# Side-chain substitutions in a minibinder against protein-L-isoaspartate O-methyltransferase

The target was protein-L-isoaspartate O-methyltransferase from *Brucella anthropi*: MRNFEKARVQMVEQLVHRGIHDTRVLEAMGTLAREKFIDEGFIEFAYDDTPLPIKNGQTISQPYMTAFMIASAHLGGGEHVLEIGTGSGYAAAIIAQIAGQIFTVERYSTLAEAAQQRFEDLGCDNIHVRTGDGSNGWPEEAPFDAIIVAAGAPEIPSPLKEQLKPGGRLIIPVGSMAGTQRLLCITRKSTEEFDEEDLGGVMFVPLVGNKAWPDMN

The starting design was a 63-residue minibinder: MKKKFKLGEKLSREKLEKLFIKALESGQFEEFLNVIPLMNPENPDELKEEFRKMYKEYKKKKK

Modelled complex:
Amino acid sequence: MRNFEKARVQMVEQLVHRGIHDTRVLEAMGTLAREKFIDEGFIEFAYDDTPLPIKNGQTISQPYMTAFMIASAHLGGGEHVLEIGTGSGYAAAIIAQIAGQIFTVERYSTLAEAAQQRFEDLGCDNIHVRTGDGSNGWPEEAPFDAIIVAAGAPEIPSPLKEQLKPGGRLIIPVGSMAGTQRLLCITRKSTEEFDEEDLGGVMFVPLVGNKAWPDMN
Amino acid sequence: MKKKFKLGEKLSREKLEKLFIKALESGQFEEFLNVIPLMNPENPDELKEEFRKMYKEYKKKKK
């Protein structure tokens, strides 16, 4: 049996070595048991910096990617956050230790239900899960201080930009399904003004929805 | 930003093969294939096909 606590400490040490300096993110990732979000068949790899499969053709992201994307949102504590692509629930649970409230949208009800059960088991009471089309955001709870998208879109969905507060940041991979995507940080400066920063190359599963990729069976 | 892979470093062949073995043991070969493009290989389709051939050989030996 692998010592998960030792592996988790080593994971955090590697995040620091690779340039993650956000102390809130590092503390959250050092506390949360990532192995609880990993399918039993892959539990041996829980703390390796690798994507791992979950149901419905989806994956849990590498620990580094999770840390980097959340750190890019610059959460200071108490924020109102939207996540698109709940997946296993790991990133949402990390964000929940920092933000005030997190709202997360998952296309697949099986994934959403499993993540919800994990949140209940962990005693997380500030995570809200919806099954639905994440490309439309969550307008009933908008606006958000930050929006983090764990799937790649062909272009930035306009509902997500519109649901940002002034000063809020949208972290989203953009590009084709066949090629390297670019991770963008969109900052809303005012009602109609947005800045865009290219954070680097990534590869995420496709975001399927009305404002993203069509369902192309 | 210059380095395409700065945000997601390539997983070693050794680790990829270990993932493959665990996927076989848990009956999750198709799920394993979905991971391959996300590990940013030079030729994801070629690598998938390589593992499909290995899977066929595995099934033959299992009888």

The site combined an exposed target loop bearing Phe42, Phe45 and several acidic residues, the adjoining Pro51–Pro53 stretch, and a nonpolar patch around Phe68, Leu183 and Val202. The binder's first helix lay against the loop's phenylalanines, its second helix covered the prolines, and its Leu7 reached the patch. All structures and effects on binding were computed rather than measured, and are at best plausible estimates.

## 1. K4S+L19V

In the starting design, the binder's loop residue Lys4 made no lasting contact, while Leu19 in helix 1 rested on target Phe42 and Phe45. The binder carrying K4S+L19V was predicted to underperform the start, which remained the current lead. Ser4 grazed target Arg182, and Val19 retained both phenylalanines. Valine's low helix propensity may have contributed, but neither substitution was tested alone.

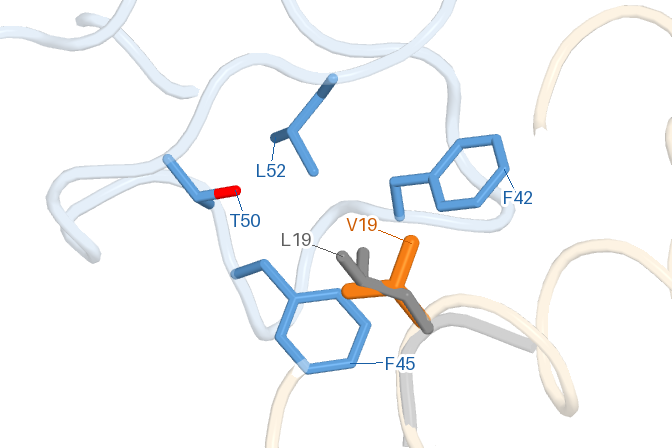
L19V, with the old side chain in gray, the new one in orange, and target Phe42, Phe45, Thr50 and Leu52 in blue. Only one of the repeated predictions is pictured each time, with dashes for its possible hydrogen bonds; the description keeps to bonds found in a majority of the models.

## 2. L7T

L7T replaced the loop leucine that lay among target Met65, Phe68, Leu183, Gly200 and Val202. The variant was expected to bind about as strongly as the current lead and was not kept. Thr7 left the patch and merely brushed target Arg18, while the backbone of binder Lys6 gained hydrogen bonds to target Arg18 and Tyr64. These may have offset the lost nonpolar packing.

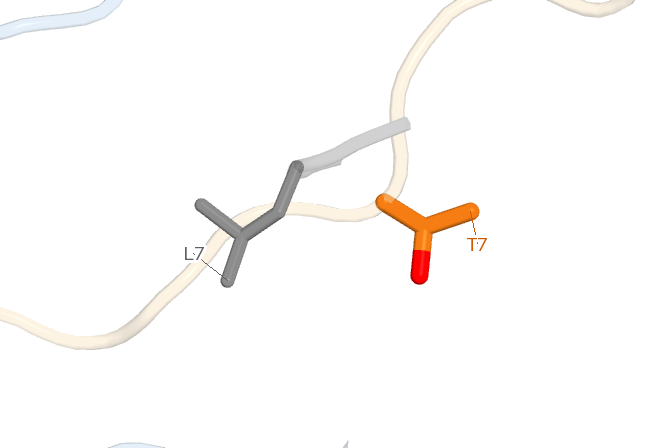
L7T, with the old binder laid onto the new pose.

## 3. L11Y+K22D

The binder's loop residue Leu11 skimmed target Thr50, and Lys22 in helix 1 lay across target Phe42 and Phe45 while pairing with Glu44. L11Y+K22D made predicted binding little different and was set aside. Tyr11 found no stable partner, and Asp22 kept Phe42 but brought a like charge near Glu44. The expected repulsion was not evident in the outcome.

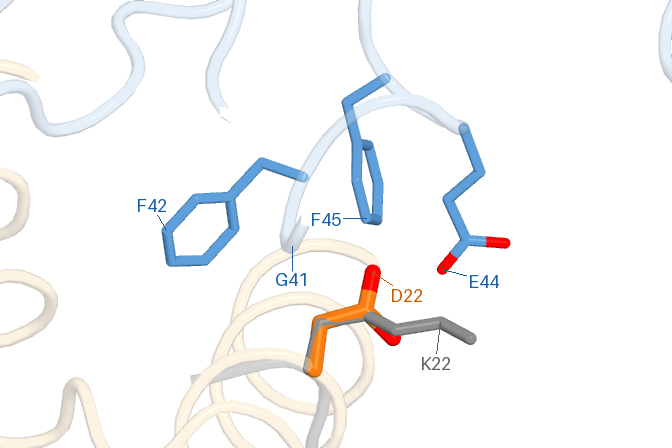
K22D beside target Gly41, Phe42, Glu44 and Phe45.

## 4. L38V

Binder Leu38, in helix 2, contacted target Pro51, Thr59, Met203, Phe204 and Val205. L38V was estimated to boost binding, and the variant became the current lead. Val38 retained only Pro51 and Met203, and the binder shifted, bringing its Lys15 onto target Phe45 and its Lys6 backbone into a hydrogen bond with target Arg18. The shorter side chain perhaps allowed a better overall fit.

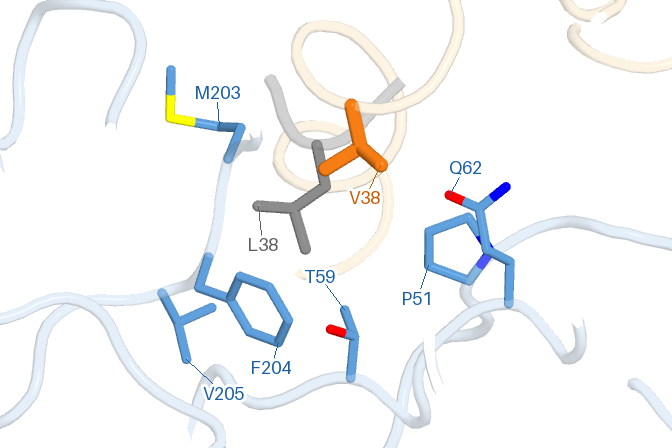
L38V among target Pro51, Thr59, Gln62 and Met203–Val205.

## 5. K15L

Binder Lys15, in helix 1, now rested on target Phe45 and formed a salt bridge with Asp48. The design carrying K15L fell far below the current lead in predicted binding and was dropped. Leu15 met target Phe45 and Thr50, but the salt bridge disappeared, as did contacts from binder Lys4, Lys6 and Leu11. New contacts around target Phe42 apparently did not repay these losses.

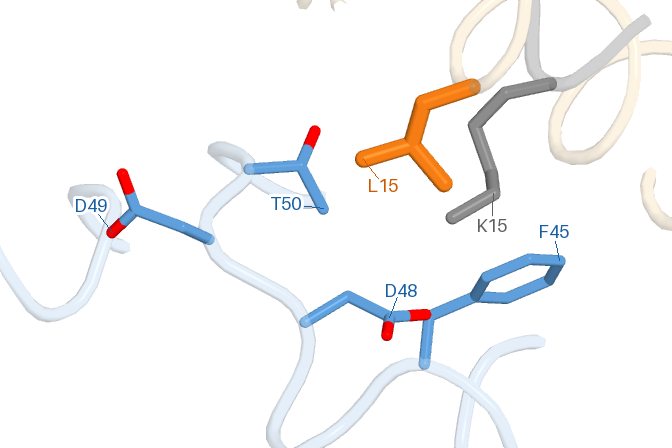
K15L near target Phe45, Asp48, Asp49 and Thr50.

## 6. K2R+K6E

In the binder's N-terminal loop, Lys2 grazed target Glu197 and Lys6 hydrogen-bonded to target Arg18. The K2R+K6E variant was modelled as binding about as strongly as the current lead, which stayed. Both contacts persisted. The bond from position 6 used the backbone, which probably explained its tolerance of charge reversal.

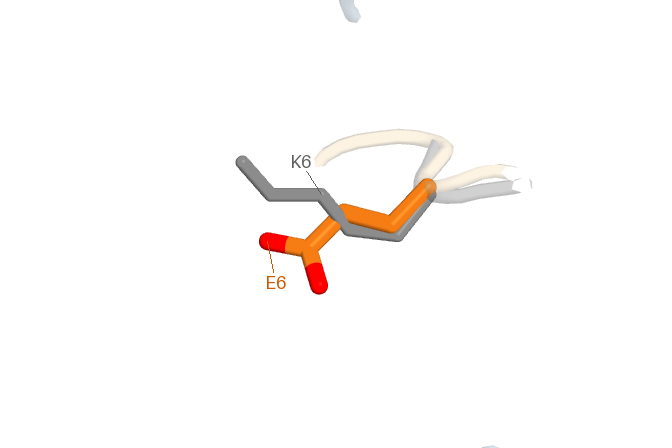
Close-up of the binder's K6E substitution.

## 7. K15L+K22A

Along binder helix 1, Lys15 contacted target Phe45 and Asp48, and Lys22 contacted target Phe42 and Glu44. K15L+K22A made predicted binding stronger, and both joined L38V in the current lead. The lysines' salt bridges were gone, but in a shifted pose Leu15 lay on target Phe45 and Thr50, Ala22 met both phenylalanines, and binder Gln28 hydrogen-bonded to target Asp39. Since K15L alone had been strongly unfavorable, K22A made the difference in this background, plausibly by letting the helix sit closer to the rings.

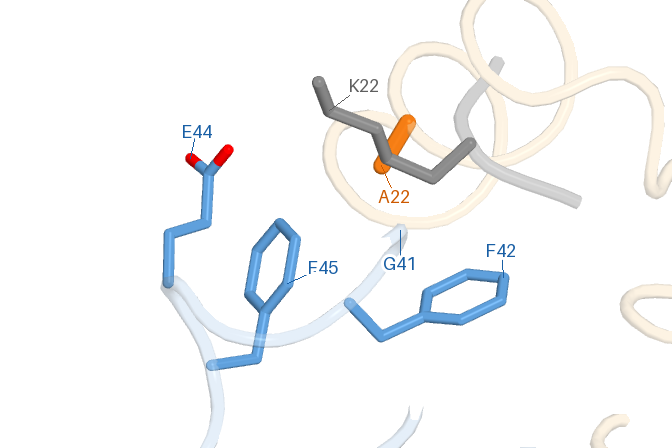
K22A facing target Gly41, Phe42, Glu44 and Phe45.

## 8. K6P+A22G

Binder Lys6 now only skimmed target Gly201, whereas Ala22 sat against target Phe42 and Phe45. K6P+A22G was estimated to diminish binding greatly and was discarded. Pro6 settled on Gly201, while Gly22 lost both rings and just reached target Gly41. Glycine probably cost packing and helix stability, although proline may also have constrained the loop.

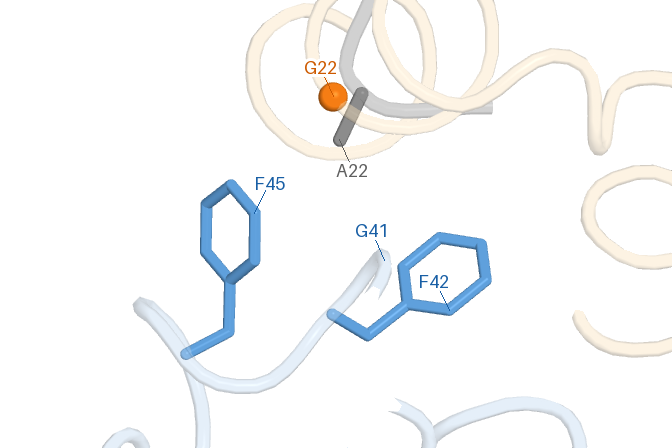
A22G with target Gly41, Phe42 and Phe45.

## 9. N34L+V35Q

In binder helix 2, Asn34 touched target Gly57, and Val35 covered target Pro51, Leu52 and Pro53. The binder carrying N34L+V35Q was predicted to underperform the current lead and was not retained. Leu34 scarcely reached Gly57. Gln35 lost Pro51 but hydrogen-bonded to target Thr59 and the Gln58 backbone. Those bonds may not have repaid the cost of removing water from an amide, though N34L could share responsibility.

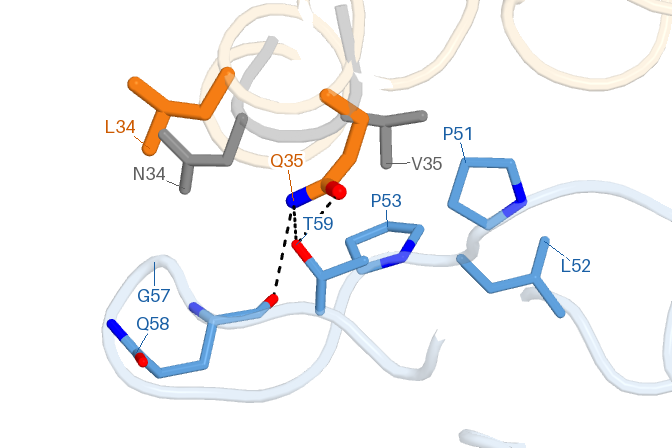
N34L+V35Q against target Pro51–Pro53 and Gly57–Thr59.

## 10. K6E

K6E reversed the charge of the loop lysine that grazed target Gly201. The variant was expected to bind about as strongly as the current lead and was not adopted. Glu6 lightly touched target Arg182 and Gly201, and binder Glu9 gained a salt bridge with target Arg18. Such peripheral contacts seemed to add little.

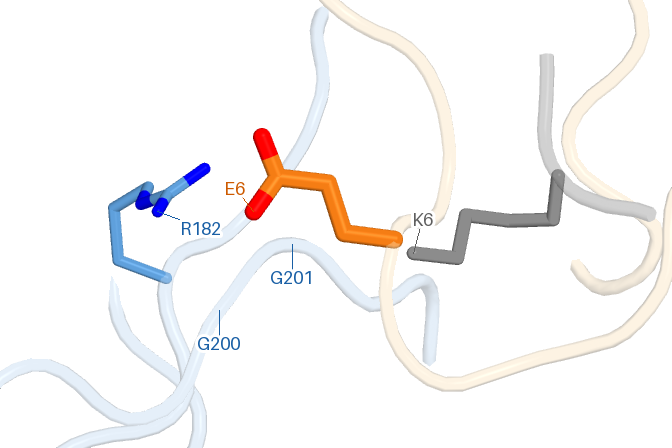
K6E near target Arg182, Gly200 and Gly201, with the old binder laid onto the new pose.

## 11. A22V

A22V enlarged the helix 1 residue facing target Phe42 and Phe45. It made predicted binding much weaker, so alanine stayed. Val22 touched the same rings, and the contacts alone did not explain the loss. A β-branched side chain may have fitted poorly there or destabilized the helix.

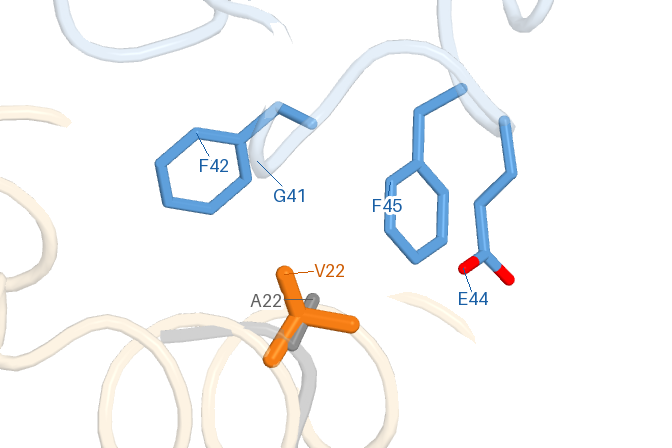
A22V beside target Gly41, Phe42, Glu44 and Phe45.

## 12. Q28R+N34Y

Gln28, in the loop after binder helix 1, hydrogen-bonded to target Asp39 and leaned on Phe42, while binder Asn34 met target Gly57. Q28R+N34Y was estimated to diminish binding sharply and was rejected. Arg28 formed a salt bridge with Asp39 and kept Phe42, and Tyr34 kept Gly57. These contacts offered no clear cause, although added bulk at either position was a possibility.

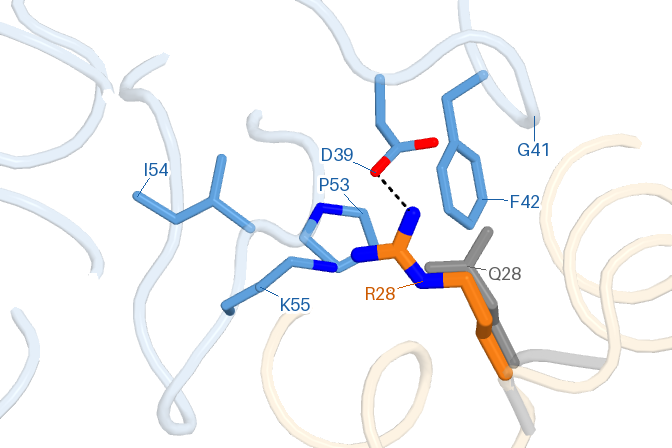
Q28R amid target Asp39, Gly41, Phe42 and Pro53–Lys55.

## 13. K6E+K18R

Binder Lys6 brushed target Gly201, and Lys18 in helix 1 lay on target Phe45. The design carrying K6E+K18R roughly matched the current lead in predicted binding and did not replace it. Binder Arg18 kept Phe45 and added a salt bridge to target Glu44, while the Glu6 backbone bonded to target Tyr64. Competition from water may have limited the value of these polar contacts.

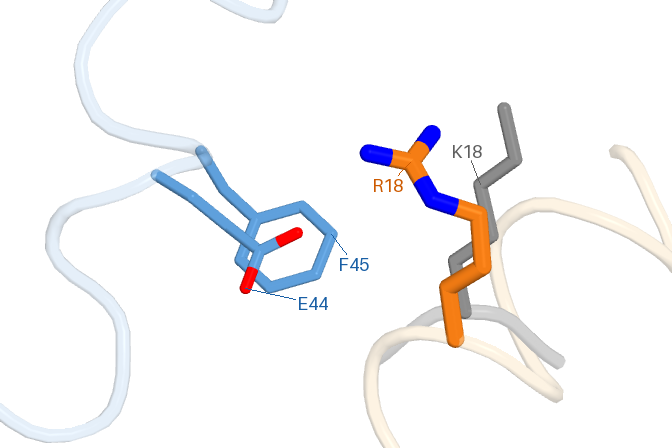
K18R with target Glu44 and Phe45.

## 14. K18L+P37W

Binder Lys18 rested on target Phe45, and Pro37 in helix 2 just reached target Met203. The K18L+P37W variant was modelled as binding about as strongly as the current lead and was set aside. Leu18 retained Phe45, and Trp37 spread over target Ala178, Gly179, Phe204 and Val205. However, the binder moved and helix 2 gave up contacts at target Pro51, Pro53 and Gly57, apparently trading one surface for another.

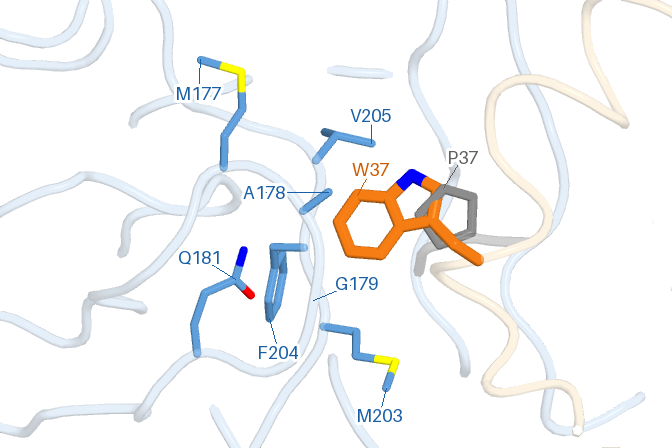
P37W near target Met177–Gly179, Gln181 and Met203–Val205.

## 15. A22F

A22F put an aromatic ring where the binder's alanine met target Phe42 and Phe45. It made computed binding far weaker and was discarded. Phe22 contacted target Glu44 and Phe45 but lost Phe42. As with valine, the result suggested that this pose left little room beyond a methyl group.

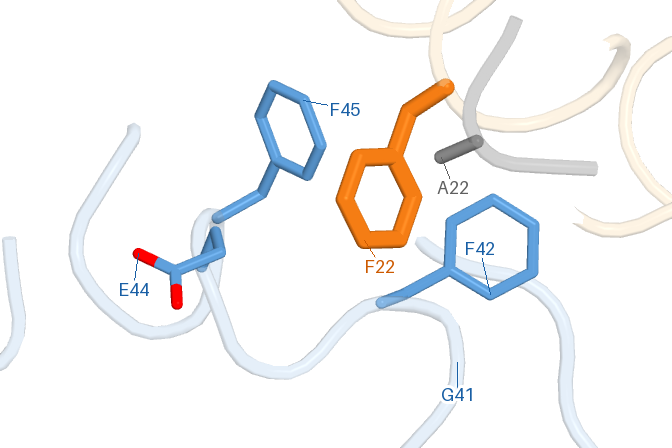
A22F alongside target Gly41, Phe42, Glu44 and Phe45.

## 16. V35M

Binder Val35 covered target Pro51, Leu52 and Pro53 from helix 2. V35M was estimated to leave binding essentially unchanged, and valine was retained. Met35 preserved those contacts and added target Thr59, while binder Asn34 lost target Gly57. This surface seemed to accept a longer nonpolar side chain without rewarding it.

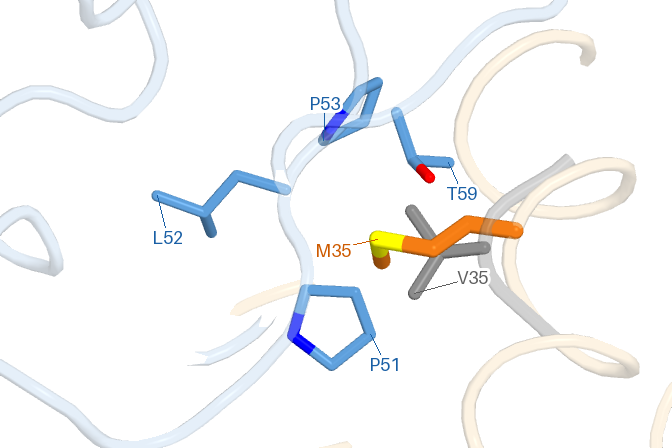
V35M over target Pro51, Leu52, Pro53 and Thr59.

## 17. L19Y+N34R

Binder Leu19 contacted target Phe45, and binder Asn34 contacted target Gly57. The design carrying L19Y+N34R was predicted to underperform the current lead by a wide margin and was dropped. Tyr19 added target Thr50, Leu52 and a hydrogen bond to Asp48, while Arg34 kept Gly57. The pose changed, separating binder Leu15, Glu31 and Val35 from target Phe45, Pro53 and Pro51, respectively. Tyrosine may have displaced the helices, but its effect was not isolated.

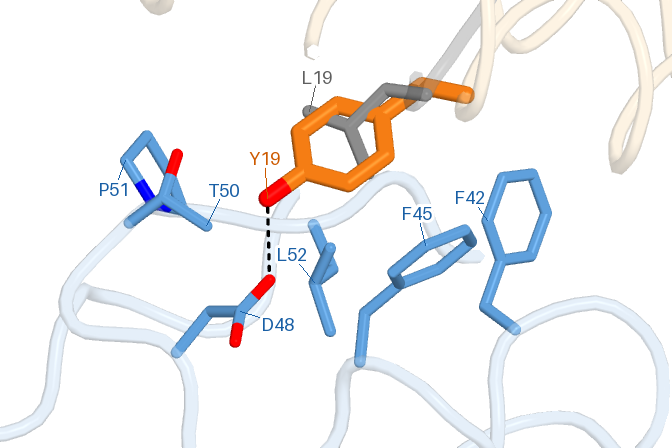
L19Y among target Phe42, Phe45, Asp48 and Thr50–Leu52.

## 18. L16I+K18R

In binder helix 1, Leu16 had no persistent target contact, and Lys18 lay on target Phe45. The L16I+K18R variant was expected to bind more strongly than the current lead and replaced it. Ile16 remained off the interface, binder Arg18 kept Phe45 and paired with target Glu44, and binder Val35 gained target Thr59. The same salt bridge had brought no clear gain in trial 13, so Ile16 may have helped indirectly through the binder's internal packing.

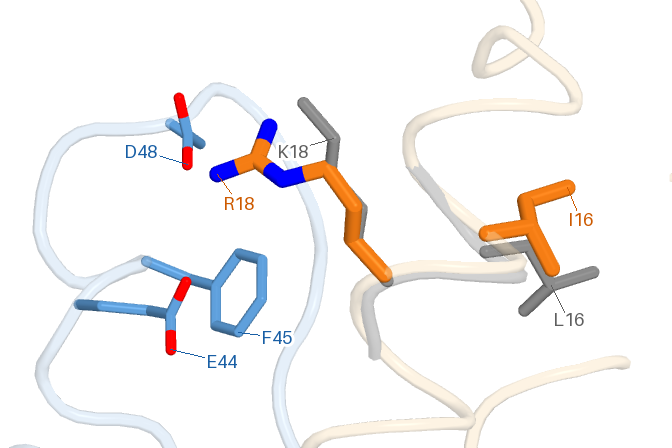
L16I+K18R with target Glu44, Phe45 and Asp48.

## The final design and what the target favors

The best design carried K15L+L16I+K18R+K22A+L38V and was predicted to bind far more strongly than the start: MKKKFKLGEKLSRELIERLFIAALESGQFEEFLNVIPVMNPENPDELKEEFRKMYKEYKKKKK

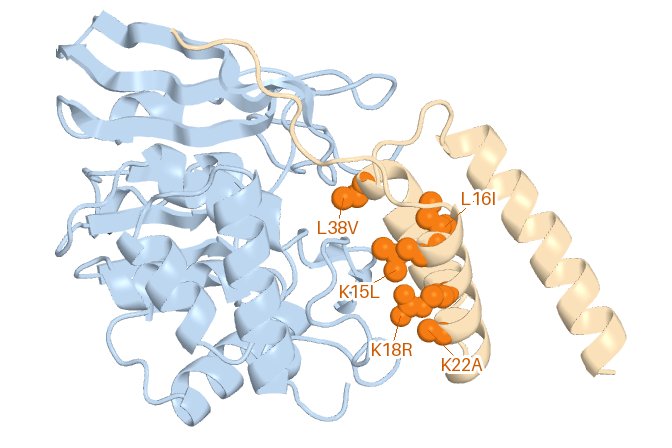
The final complex, with the target in pale blue, the binder in pale orange, and side chains that differ from the start as orange spheres.

The predictions favored a close, largely nonpolar fit of binder helix 1 against target Phe42 and Phe45, supplied by Leu15, Leu19, Ala22 and Ala23. Position 22 gave the clearest preference: with Leu15 present, alanine far surpassed valine and phenylalanine and also beat lysine. Leu15 itself was favored only alongside Ala22. At the rim, binder Arg18 and Gln28 met target Glu44 and Asp39, although neither contact's benefit was isolated.

On helix 2, the predictions favored valine or methionine at binder position 35, over target Pro51–Pro53, and valine rather than leucine at position 38. The N-terminal loop was more permissive: binder Leu7 occupied the nonpolar patch, yet threonine there, or glutamate at position 6, changed little.

The predictions argued against enlarging Ala22. Less certainly, because the substitutions came in pairs, they disfavored binder Pro6, Gly22, Val19 or Tyr19, Arg28, Gln35 and bulkier replacements for Asn34. Compact side chains that preserved the fit of both helices generally fared better than larger ones that added local contacts.